Working through substitutions in a nanobody against a DnaA helix-turn-helix domain

The target is a helix-turn-helix domain of DnaA from Pedobacter; DnaA is the protein that starts chromosome replication in bacteria. The binder is a nanobody, a single antibody domain that reaches its target mainly through three loops, CDR1, CDR2 and CDR3. Structures and binding outcomes here are all computed, not measured.

Target sequence: MKNIKEYKSIKTYTADLQLSRLELITDFVVYEYKIDRAELFSRTRKRVISEARRKIAFLGRMFYNISGDIIAKYLHVNNEWICQLIYTAWDYVSVDKEYYEEIQKLMVKLQMYHNVTLKPLI

Starting binder sequence: QVQLVESGGGLVQAGGSLRLSCVVSGSTFNAKMMGWYRQAPGKQRELVAAIFKGDITLHVDSVKGRFTISKDNAKKTVYLQMNSLKPEDTADYFCNLAISRSFDDEVWGQGTQVTVSS

The two are predicted to dock like this:
């Protein structure tokens, strides 16, 4: 059983915690882009909603390392679609300067939101 | 099968520098995203930096200007150069590669400990 403690340090956190982090990201994205939260979980293909879903998936994967199957279940879509959303976002980051700069700003703002929301206000 | 081995961690005084390495073996060095994550005691594992196609990089705000992610395709190695280290940088650092279209196929290393004393 040598190194079992080392392996435990790389495990992702529980499904409940991952869902809590997706709720935090969703609240952030809804506020940032002034979108209707209910439409995120609908079948709408409106561009502003589709981009919001992509950002939620990207931030969940990148910022909190949330598993793709949990993101897919959360957004009511299949796993293959979540992979496409995230891989497309990675491609955009690599070739589109405006998208890259937007993502950088989102990462800064999400970190600030995380620090305020998840720290005790004592 | 793809394996990642992190190295370069250790004990260092505040203000010091370390370079972490993540050597990839067992497959081609063909990932859409390669990243460094860290997990401090009692905290969640969180992103530090990522490198994408075309050597495009993202760094979280707390490390911008101090840490730099890079890679060497010939050596199949991802680096994290850490300068101006602070005690709050103390954590286990993990390398991650996304080498397929499925997140279930993500590859992680075993981690390397960085301890920054004040």

Residues are numbered sequentially along each chain as shown. The target surface under the starting binder is mostly helical. Its centre is greasy and aromatic, with Met62, Tyr87, Trp90 and Val93, and it continues through Tyr100, Ile103 and Gln104. Charge is sparse but well placed: target Arg61 and Asp91 both have partners on the binder. At one edge lie target Ile10, Tyr13 and Asn65, facing the binder's framework. In the model, CDR2 covers the Val93 to Gln104 stretch, CDR1 sits over Tyr87 and Trp90, and CDR3 lies around Arg61 and Tyr87.

1. Three substitutions are made together: Ala50→Leu and Phe52→Leu in CDR2, and Asn96→Arg in CDR3. Ala50 only grazes target Met62, Phe52 packs against Met62, Trp90 and Val93, and Asn96 hydrogen-bonds to Arg61. Does this set bring about stronger binding than that of the running best, here the starting design?

Prediction: No, binding is predicted to weaken, and by a large margin, so the starting design stays. Leu50 now packs against Met62, while Leu52 keeps Trp90 and Val93 but loses Met62. Arg96 sits close to target Arg61, and repulsion between the two positive charges is a likely cost, though the three changes cannot be separated.

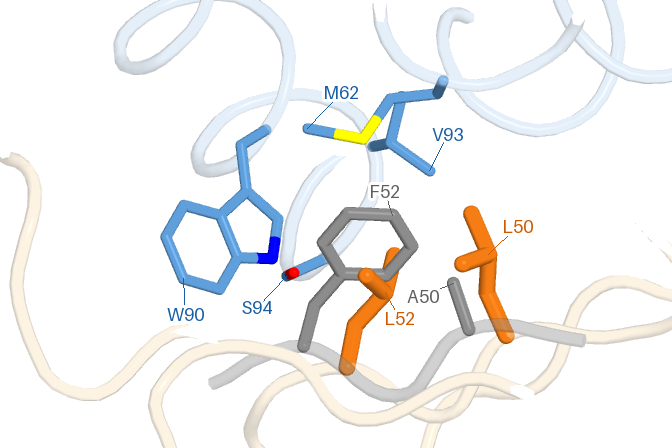
Close-up of Phe52→Leu and Ala50→Leu with target Met62, Trp90, Val93 and Ser94; the old side chains are gray, the new ones orange and the target's residues blue. These views use one predicted model apiece and draw its polar contacts as dashes; some don't hold up in repeat predictions, and the text doesn't count them.

2. Two CDR3 residues change. Phe103 packs against target Arg61, Gly68, Ile86 and Tyr87, and Glu106 forms a salt bridge with Arg61. What would you expect if Phe103→Glu and Glu106→Asp were applied to the binder and then tested against the target?

Prediction: Expect weaker predicted binding; the running best is unchanged. Asp106 keeps the salt bridge, but Glu103 trades the broad aromatic contact for Ser67 and a hydrogen bond to the backbone of Gly68. A charged side chain probably makes a poor substitute for an aromatic one beside Ile86 and Tyr87.

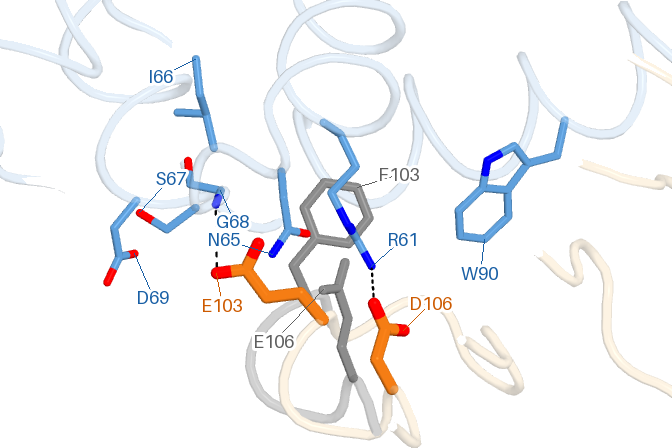
Close-up of Phe103→Glu and Glu106→Asp with target residues including Arg61, Ser67 and Gly68.

3. In CDR2, Ile56 packs against target Val93, Ser94 and Tyr100. In CDR3, Arg101 gives a hydrogen bond from its backbone to Tyr87. What happens to binding of the target when the binder carries Ile56→Asn and Arg101→Ser?

Prediction: Binding probably improves, and this variant becomes the running best. Asn56 hydrogen-bonds to the backbone of Val93 and still packs against Tyr100, whereas Ser101 has no lasting contact. A polar side chain that meets a backbone polar group may explain the predicted gain, but the two substitutions arrive together and the share of each is unknown.

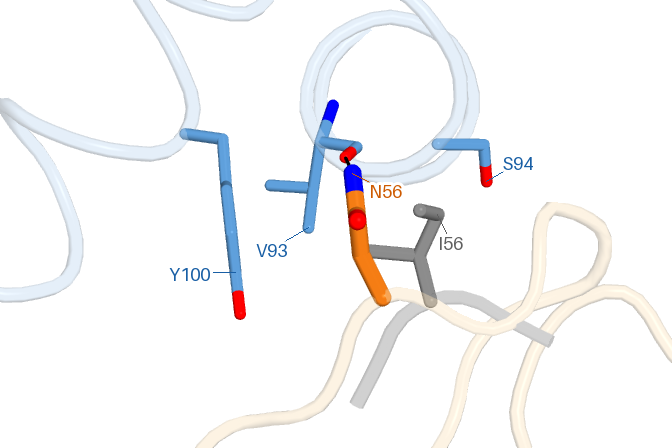
Close-up of Ile56→Asn with target Val93, Ser94 and Tyr100.

4. Three CDR3 substitutions follow: Ala98→Leu, Ser100→Arg and Asp105→Thr. Ala98 packs against target Trp90, Ser100 makes a backbone hydrogen bond to Tyr87, and Asp105 has no lasting contact. Is this variant worse at binding the target than the running best?

Prediction: Yes, it is predicted to be worse, by a large margin, and is not carried forward. Leu98 still packs against Trp90, but Arg100 merely brushes Tyr87 and Trp90, and the backbone hydrogen bond at 100 is gone. Binder Tyr37 and Asn96 also lose their hydrogen bonds to Arg61. The added bulk at 98 and 100 possibly upsets the fit of the loop.

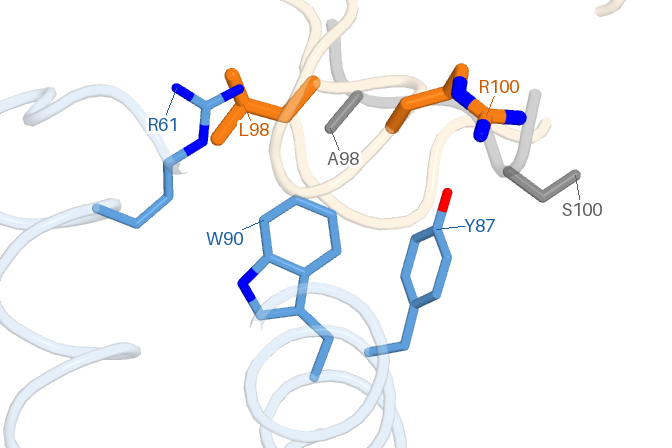
Close-up of Ala98→Leu and Ser100→Arg with target Arg61, Tyr87 and Trp90.

5. Phe29, in CDR1, has no lasting target contact. Asn56, in CDR2, hydrogen-bonds to the backbone of target Val93 and packs against Tyr100. Do Phe29→Pro and Asn56→Ile make the binder–target association less stable?

Prediction: Yes, association is expected to become less stable, and the running best stays. Ile56 packs against Val93, Ser94 and Tyr100 again, but cannot make the side-chain hydrogen bond. That loss may matter, in line with variant 3, yet Pro29 could contribute too, and binder Lys32 loses its salt bridge with Asp91.

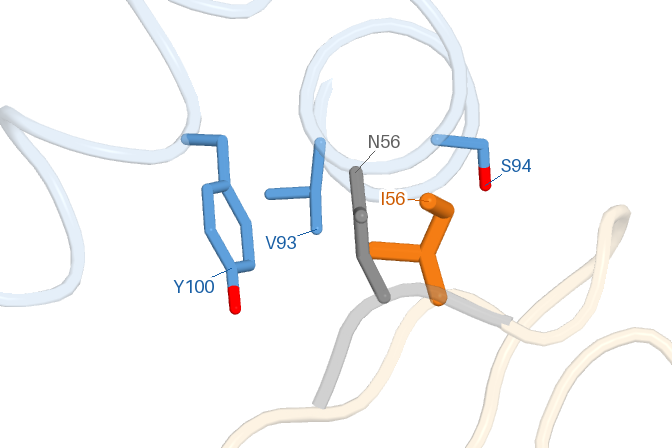
Close-up of Asn56→Ile with target Val93, Ser94 and Tyr100.

6. Lys32, in CDR1, packs against target Tyr87 and pairs with Asp91. In CDR2, Thr57 makes a backbone hydrogen bond to Tyr100, and Leu58 packs against Tyr100 and Ile103. Is the set Lys32→Trp, Thr57→Met and Leu58→Ile expected to increase the affinity of the binder for the target?

Prediction: No; a large decrease is expected, and the running best holds. Trp32 packs against Tyr87 and Trp90 but, being uncharged, cannot pair with Asp91. Met57 keeps the backbone hydrogen bond. Ile58 gives up Tyr100 and Ile103 for Met107. Losses at 32 and 58 may both count, and the model cannot divide them.

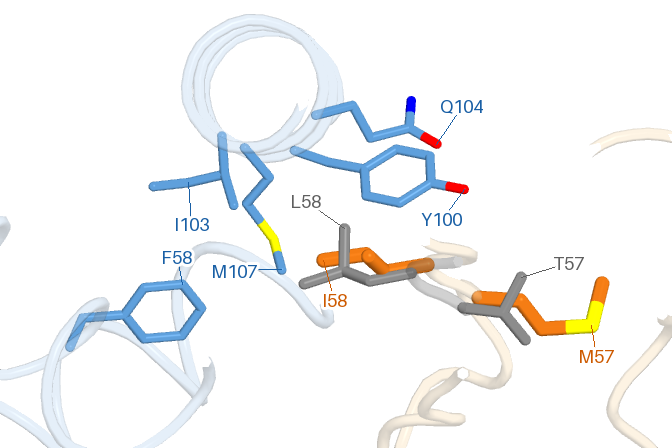
Close-up of Leu58→Ile and Thr57→Met with target Phe58, Tyr100, Ile103, Gln104 and Met107.

7. Two CDR2 residues change: Asn56, bonded to the backbone of target Val93 and packed against Tyr100, and Leu58, packed against Tyr100 and Ile103. Do Asn56→Asp and Leu58→Tyr bring about stronger binding than that of the running best?

Prediction: No, binding is predicted to weaken greatly, and the variant is dropped. The model finds no reliable placement for it, so its new contacts cannot be read. Asp56 adds a negative charge and Tyr58 adds size and polarity; either could be unwelcome, but the structure does not say which.

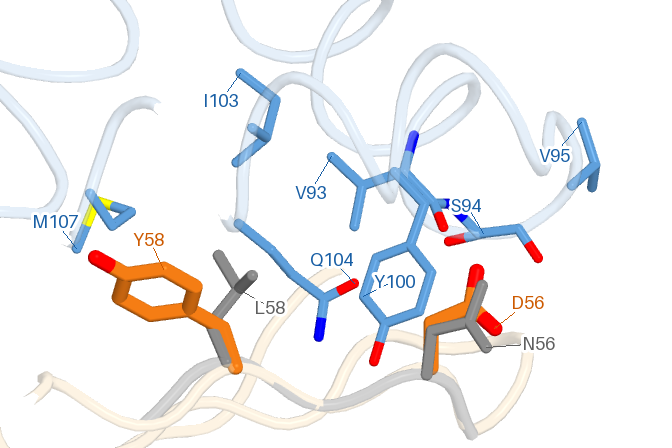
Close-up of Leu58→Tyr and Asn56→Asp, laid onto the earlier design's pose, with target residues including Val93, Tyr100 and Ile103.

8. Leu58 again packs against target Tyr100 and Ile103, while Ser102, in CDR3, just grazes Tyr87. What would you expect if Leu58→Phe and Ser102→Lys were applied to the binder and then tested against the target?

Prediction: Expect weaker predicted binding, with the running best retained. Phe58 packs against Met107 and leaves Tyr100 and Ile103, and Lys102 barely reaches Cys83. Hydrogen bonds from binder Tyr37 to Arg61 and from the Ser100 backbone to Tyr87 also vanish. The larger ring at 58 perhaps does not fit where leucine does.

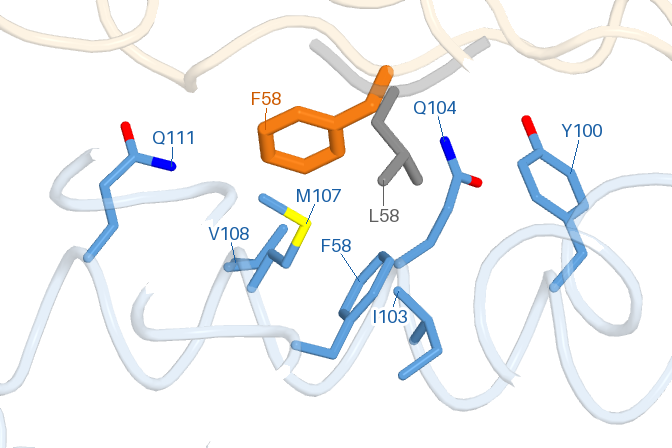
Close-up of Leu58→Phe with target residues including Tyr100, Ile103 and Met107.

9. All three changes fall in CDR2. Ala50 grazes target Met62, Phe52 packs against Trp90, Val93 and Ser94, and Leu58 packs against Tyr100 and Ile103. What happens to binding of the target when the binder carries Ala50→Val, Phe52→Leu and Leu58→Lys?

Prediction: Binding probably deteriorates, and severely; the running best remains. No trustworthy arrangement emerges, so contacts cannot explain the result. One plausible factor is Lys58, which would put a positive charge where a greasy side chain had been.

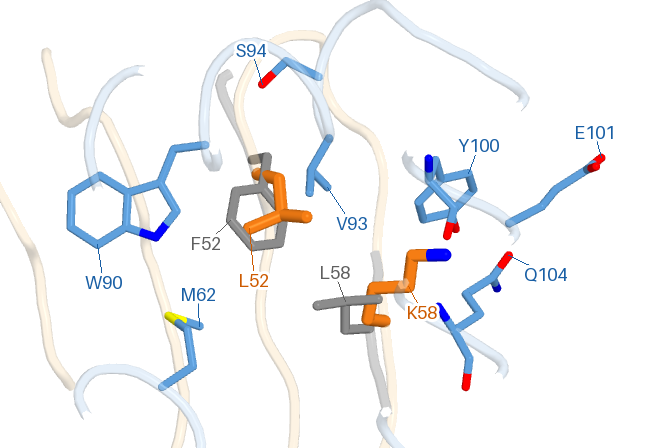
Close-up of Leu58→Lys and Phe52→Leu, laid onto the earlier design's pose, with target residues including Trp90, Val93 and Tyr100.

10. CDR2 changes at three places: Gly54→Phe, Thr57→Ser and Leu58→Asp. Gly54 skims target Ser94, Thr57 makes a backbone hydrogen bond to Tyr100, and Leu58 packs against Tyr100 and Ile103. Is this variant worse at binding the target than the running best?

Prediction: Yes, it is predicted to be worse, again by a large margin, and goes no further. Its placement is too uncertain to list contacts. Asp58 would set a negative charge against a largely nonpolar patch, a likely penalty, but Phe54 and Ser57 are not tested apart from it.

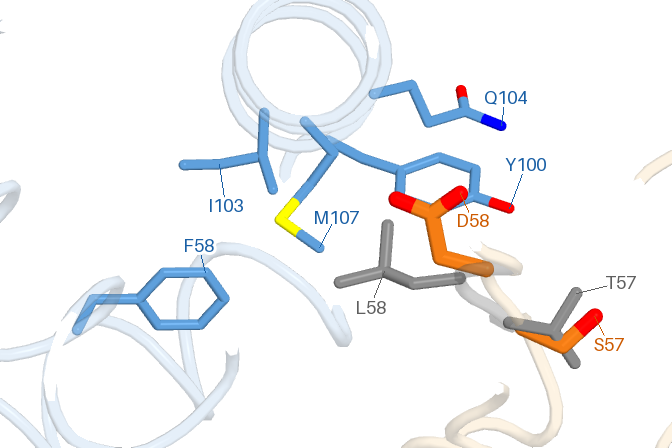
Close-up of Leu58→Asp and Thr57→Ser, laid onto the earlier design's pose, with target Phe58, Tyr100, Ile103, Gln104 and Met107.

11. Met33, in CDR1, packs against target Met62 and Trp90. In CDR2, Ala50 lightly touches Met62 and Lys53 lightly touches Ser94. Do Met33→Val, Ala50→Gly and Lys53→Val make the binder–target association less stable?

Prediction: Yes, association is expected to become much less stable, and the running best is kept. The model offers no dependable pose. All three new side chains are smaller, so lost contact with Met62 and Trp90 is a reasonable guess, but only a guess.

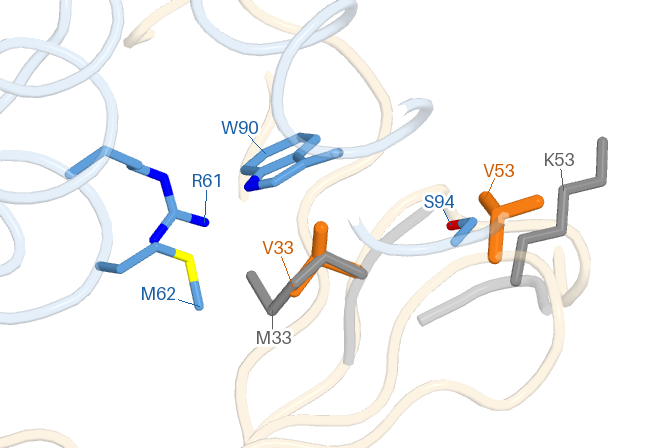
Close-up of Met33→Val and Lys53→Val, laid onto the earlier design's pose, with target Arg61, Met62, Trp90 and Ser94.

12. Lys32, in CDR1, packs against target Tyr87 and pairs with Asp91. In CDR2, Ala50 brushes Met62, and Asn56 bonds to the backbone of Val93 and packs against Tyr100. Is the set Lys32→Asn, Ala50→Leu and Asn56→Ala expected to increase the affinity of the binder for the target?

Prediction: No; a large decrease is expected, and nothing is carried forward. Asn32 hardly meets Trp90, and Ala56 touches nothing steadily. Leu50 does pack against Met62, but binder Leu47 loses that same residue. Alanine is too small and nonpolar to replace what Asn56 does, which may be part of the reason, though the three changes are not separated.

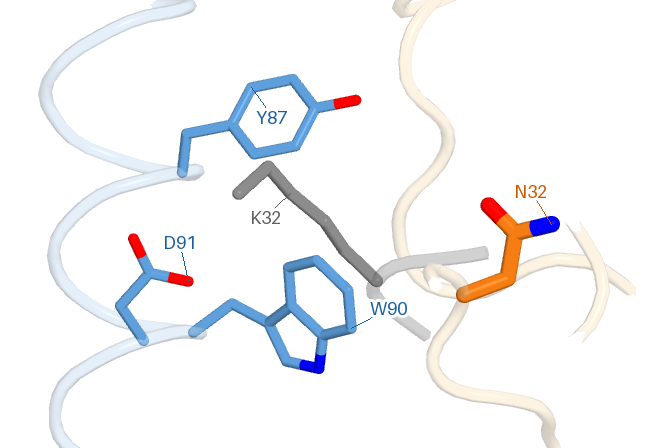
Close-up of Lys32→Asn with target Tyr87, Trp90 and Asp91.

13. In CDR2, Lys53 skims target Ser94, and Asn56 bonds to the backbone of Val93 and packs against Tyr100. Ile99, in CDR3, has no lasting contact. Do Lys53→Arg, Asn56→Phe and Ile99→Leu bring about stronger binding than that of the running best?

Prediction: No, binding is predicted to weaken by a large margin, and the running best stands. Arg53 and Leu99 behave much as their predecessors did. Phe56 packs against Val93 and Ser94 but loses Tyr100 and the hydrogen bond. Having no polar group in its side chain to replace that bond is a likely handicap, even though binder Leu47 and Val60 gain contacts with Phe63.

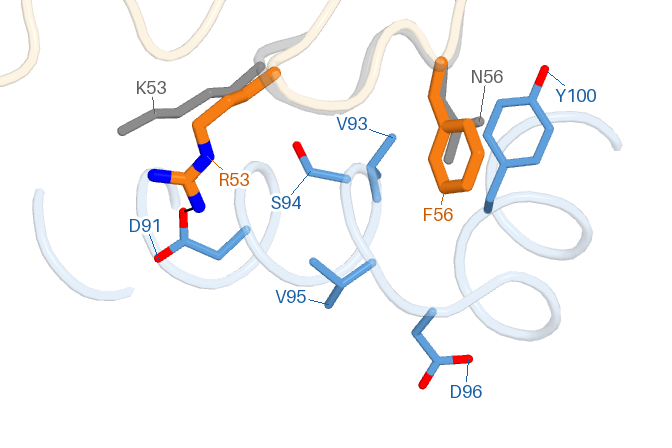
Close-up of Asn56→Phe and Lys53→Arg with target residues including Val93, Ser94 and Tyr100.

14. Lys32 packs against target Tyr87 and pairs with Asp91; Asn56 bonds to the backbone of Val93 and packs against Tyr100. What would you expect if Lys32→Arg and Asn56→Arg were applied to the binder and then tested against the target?

Prediction: Expect much weaker predicted binding, so the running best is unchanged. The pose is unreliable and shows no clear cause. Arg32 preserves the positive charge, so the larger, charged Arg56 is perhaps the more suspect change, though neither is isolated.

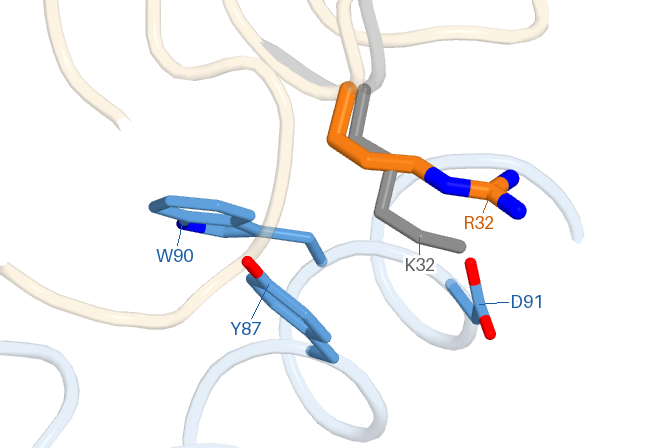
Close-up of Lys32→Arg, laid onto the earlier design's pose, with target Tyr87, Trp90 and Asp91.

15. Asn56, in CDR2, bonds to the backbone of target Val93 and packs against Tyr100, and Ser102, in CDR3, grazes Tyr87. What happens to binding of the target when the binder carries Asn56→Leu and Ser102→Ile?

Prediction: Binding probably deteriorates, again severely, and the variant is set aside. Its contacts cannot be read with any assurance. Both substitutions replace a polar side chain with a greasy one, and Leu56 could not make the hydrogen bond of Asn56, which may be part of the reason.

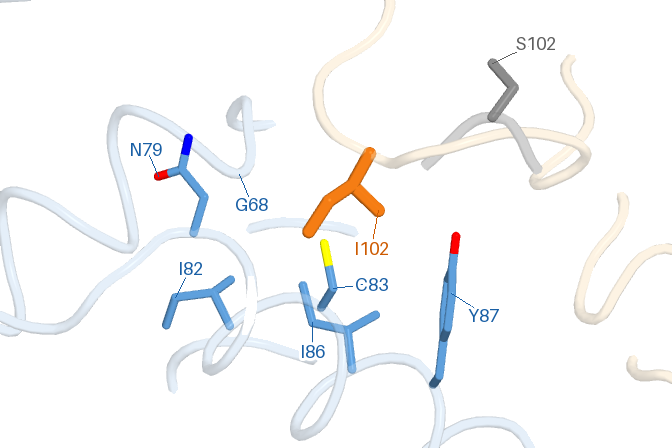
Close-up of Ser102→Ile, laid onto the earlier design's pose, with target residues including Cys83, Ile86 and Tyr87.

16. Ala50, in CDR2, lightly touches target Met62, and Ile99, in CDR3, has no lasting contact. Is the variant with Ala50→Ile and Ile99→Pro worse at binding the target than the running best?

Prediction: Yes, it is predicted to be worse, and the running best stays. Ile50 packs against Met62 and Pro99 gains a backbone hydrogen bond to Tyr87. Against that, binder Tyr37 and Asn96 lose their hydrogen bonds to Arg61, and Ser100 loses its own to Tyr87. These losses plausibly outweigh the gains.

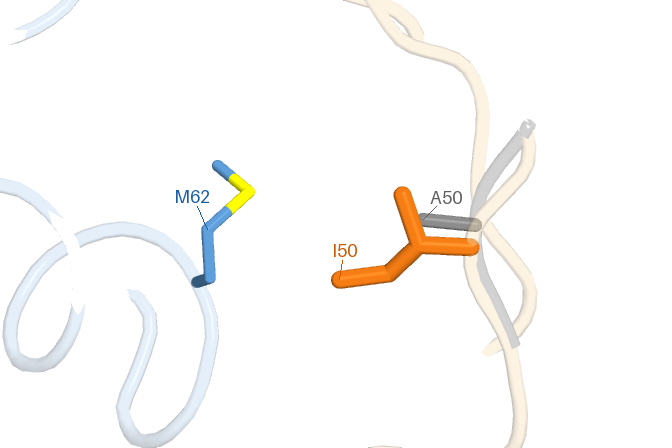
Close-up of Ala50→Ile with target Met62.

17. Three CDR3 residues change. Asn96 hydrogen-bonds to target Arg61, Ser102 grazes Tyr87, and Phe103 packs against Gly68, Ile82, Cys83 and Ile86. Do Asn96→Ile, Ser102→Asp and Phe103→Tyr make the binder–target association less stable?

Prediction: No, association is expected to become more stable, and this variant is the new running best. Tyr103 packs against Arg61, Asn65, Ile66 and Ser67, Asp102 against Cys83, while Ile96 scarcely touches Asn65. Binder Arg45 gains hydrogen bonds to Asn65, though Lys32 loses its salt bridge with Asp91. Tyrosine, both aromatic and polar, may suit this mixed loop, but no single substitution can claim the predicted gain.

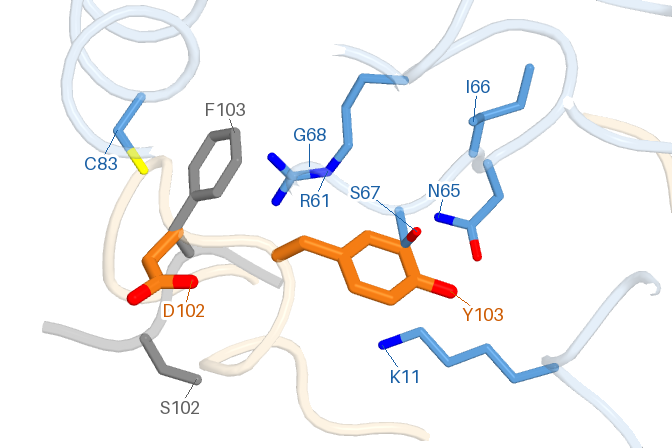
Close-up of Phe103→Tyr and Ser102→Asp with target residues including Arg61, Asn65, Ile66, Ser67 and Cys83.

The last variant is the overall best, predicted to bind better than the starting design. It carries Ile56→Asn, Asn96→Ile, Arg101→Ser, Ser102→Asp and Phe103→Tyr.

Final binder sequence: QVQLVESGGGLVQAGGSLRLSCVVSGSTFNAKMMGWYRQAPGKQRELVAAIFKGDNTLHVDSVKGRFTISKDNAKKTVYLQMNSLKPEDTADYFCILAISSDYDDEVWGQGTQVTVSS

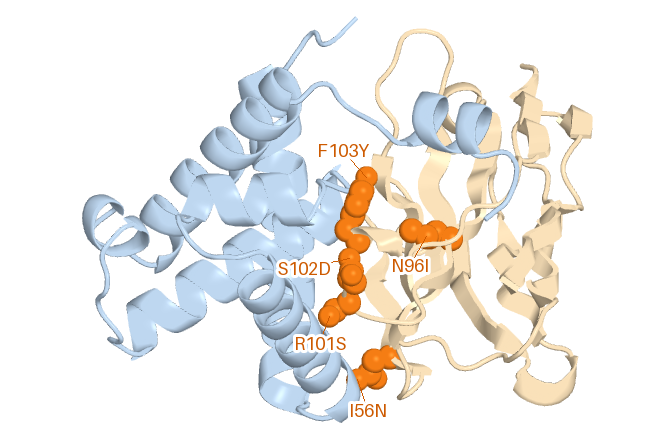
The whole final complex, with the target in pale blue, the binder in pale orange and the side chains that differ from the start as orange spheres.

What this target wants from a binder

The predictions favor a greasy CDR2 with one polar exception. Leucine at 58 covers target Tyr100 and Ile103; isoleucine, phenylalanine, tyrosine, lysine and aspartate there all appear in variants predicted to bind less well. Phenylalanine at 52 packs against Trp90 and Val93, and both variants with leucine there are predicted to fare far worse. Position 50 seems to want alanine, since glycine and larger greasy residues all come with predicted losses, even where they pack against Met62. The exception is 56, where asparagine reaches the backbone of Val93 and every replacement tried for it comes with a predicted loss of binding.

In CDR1, methionine at 33 and lysine at 32 look worth keeping, although the best design does without the salt bridge to Asp91. In CDR3, glutamate at 106 pairs with Arg61, and an aromatic residue at 103 is favored over glutamate. Serine at 101 and aspartate at 102 belong to the designs with predicted improvements, while lysine or isoleucine at 102 does not.

What to avoid, on these predictions, is a positive charge at 96 facing Arg61, charge at 58, and bulk added at 50 merely to fill space. Most substitutions were made in company, so these are leanings to test one at a time, not settled rules.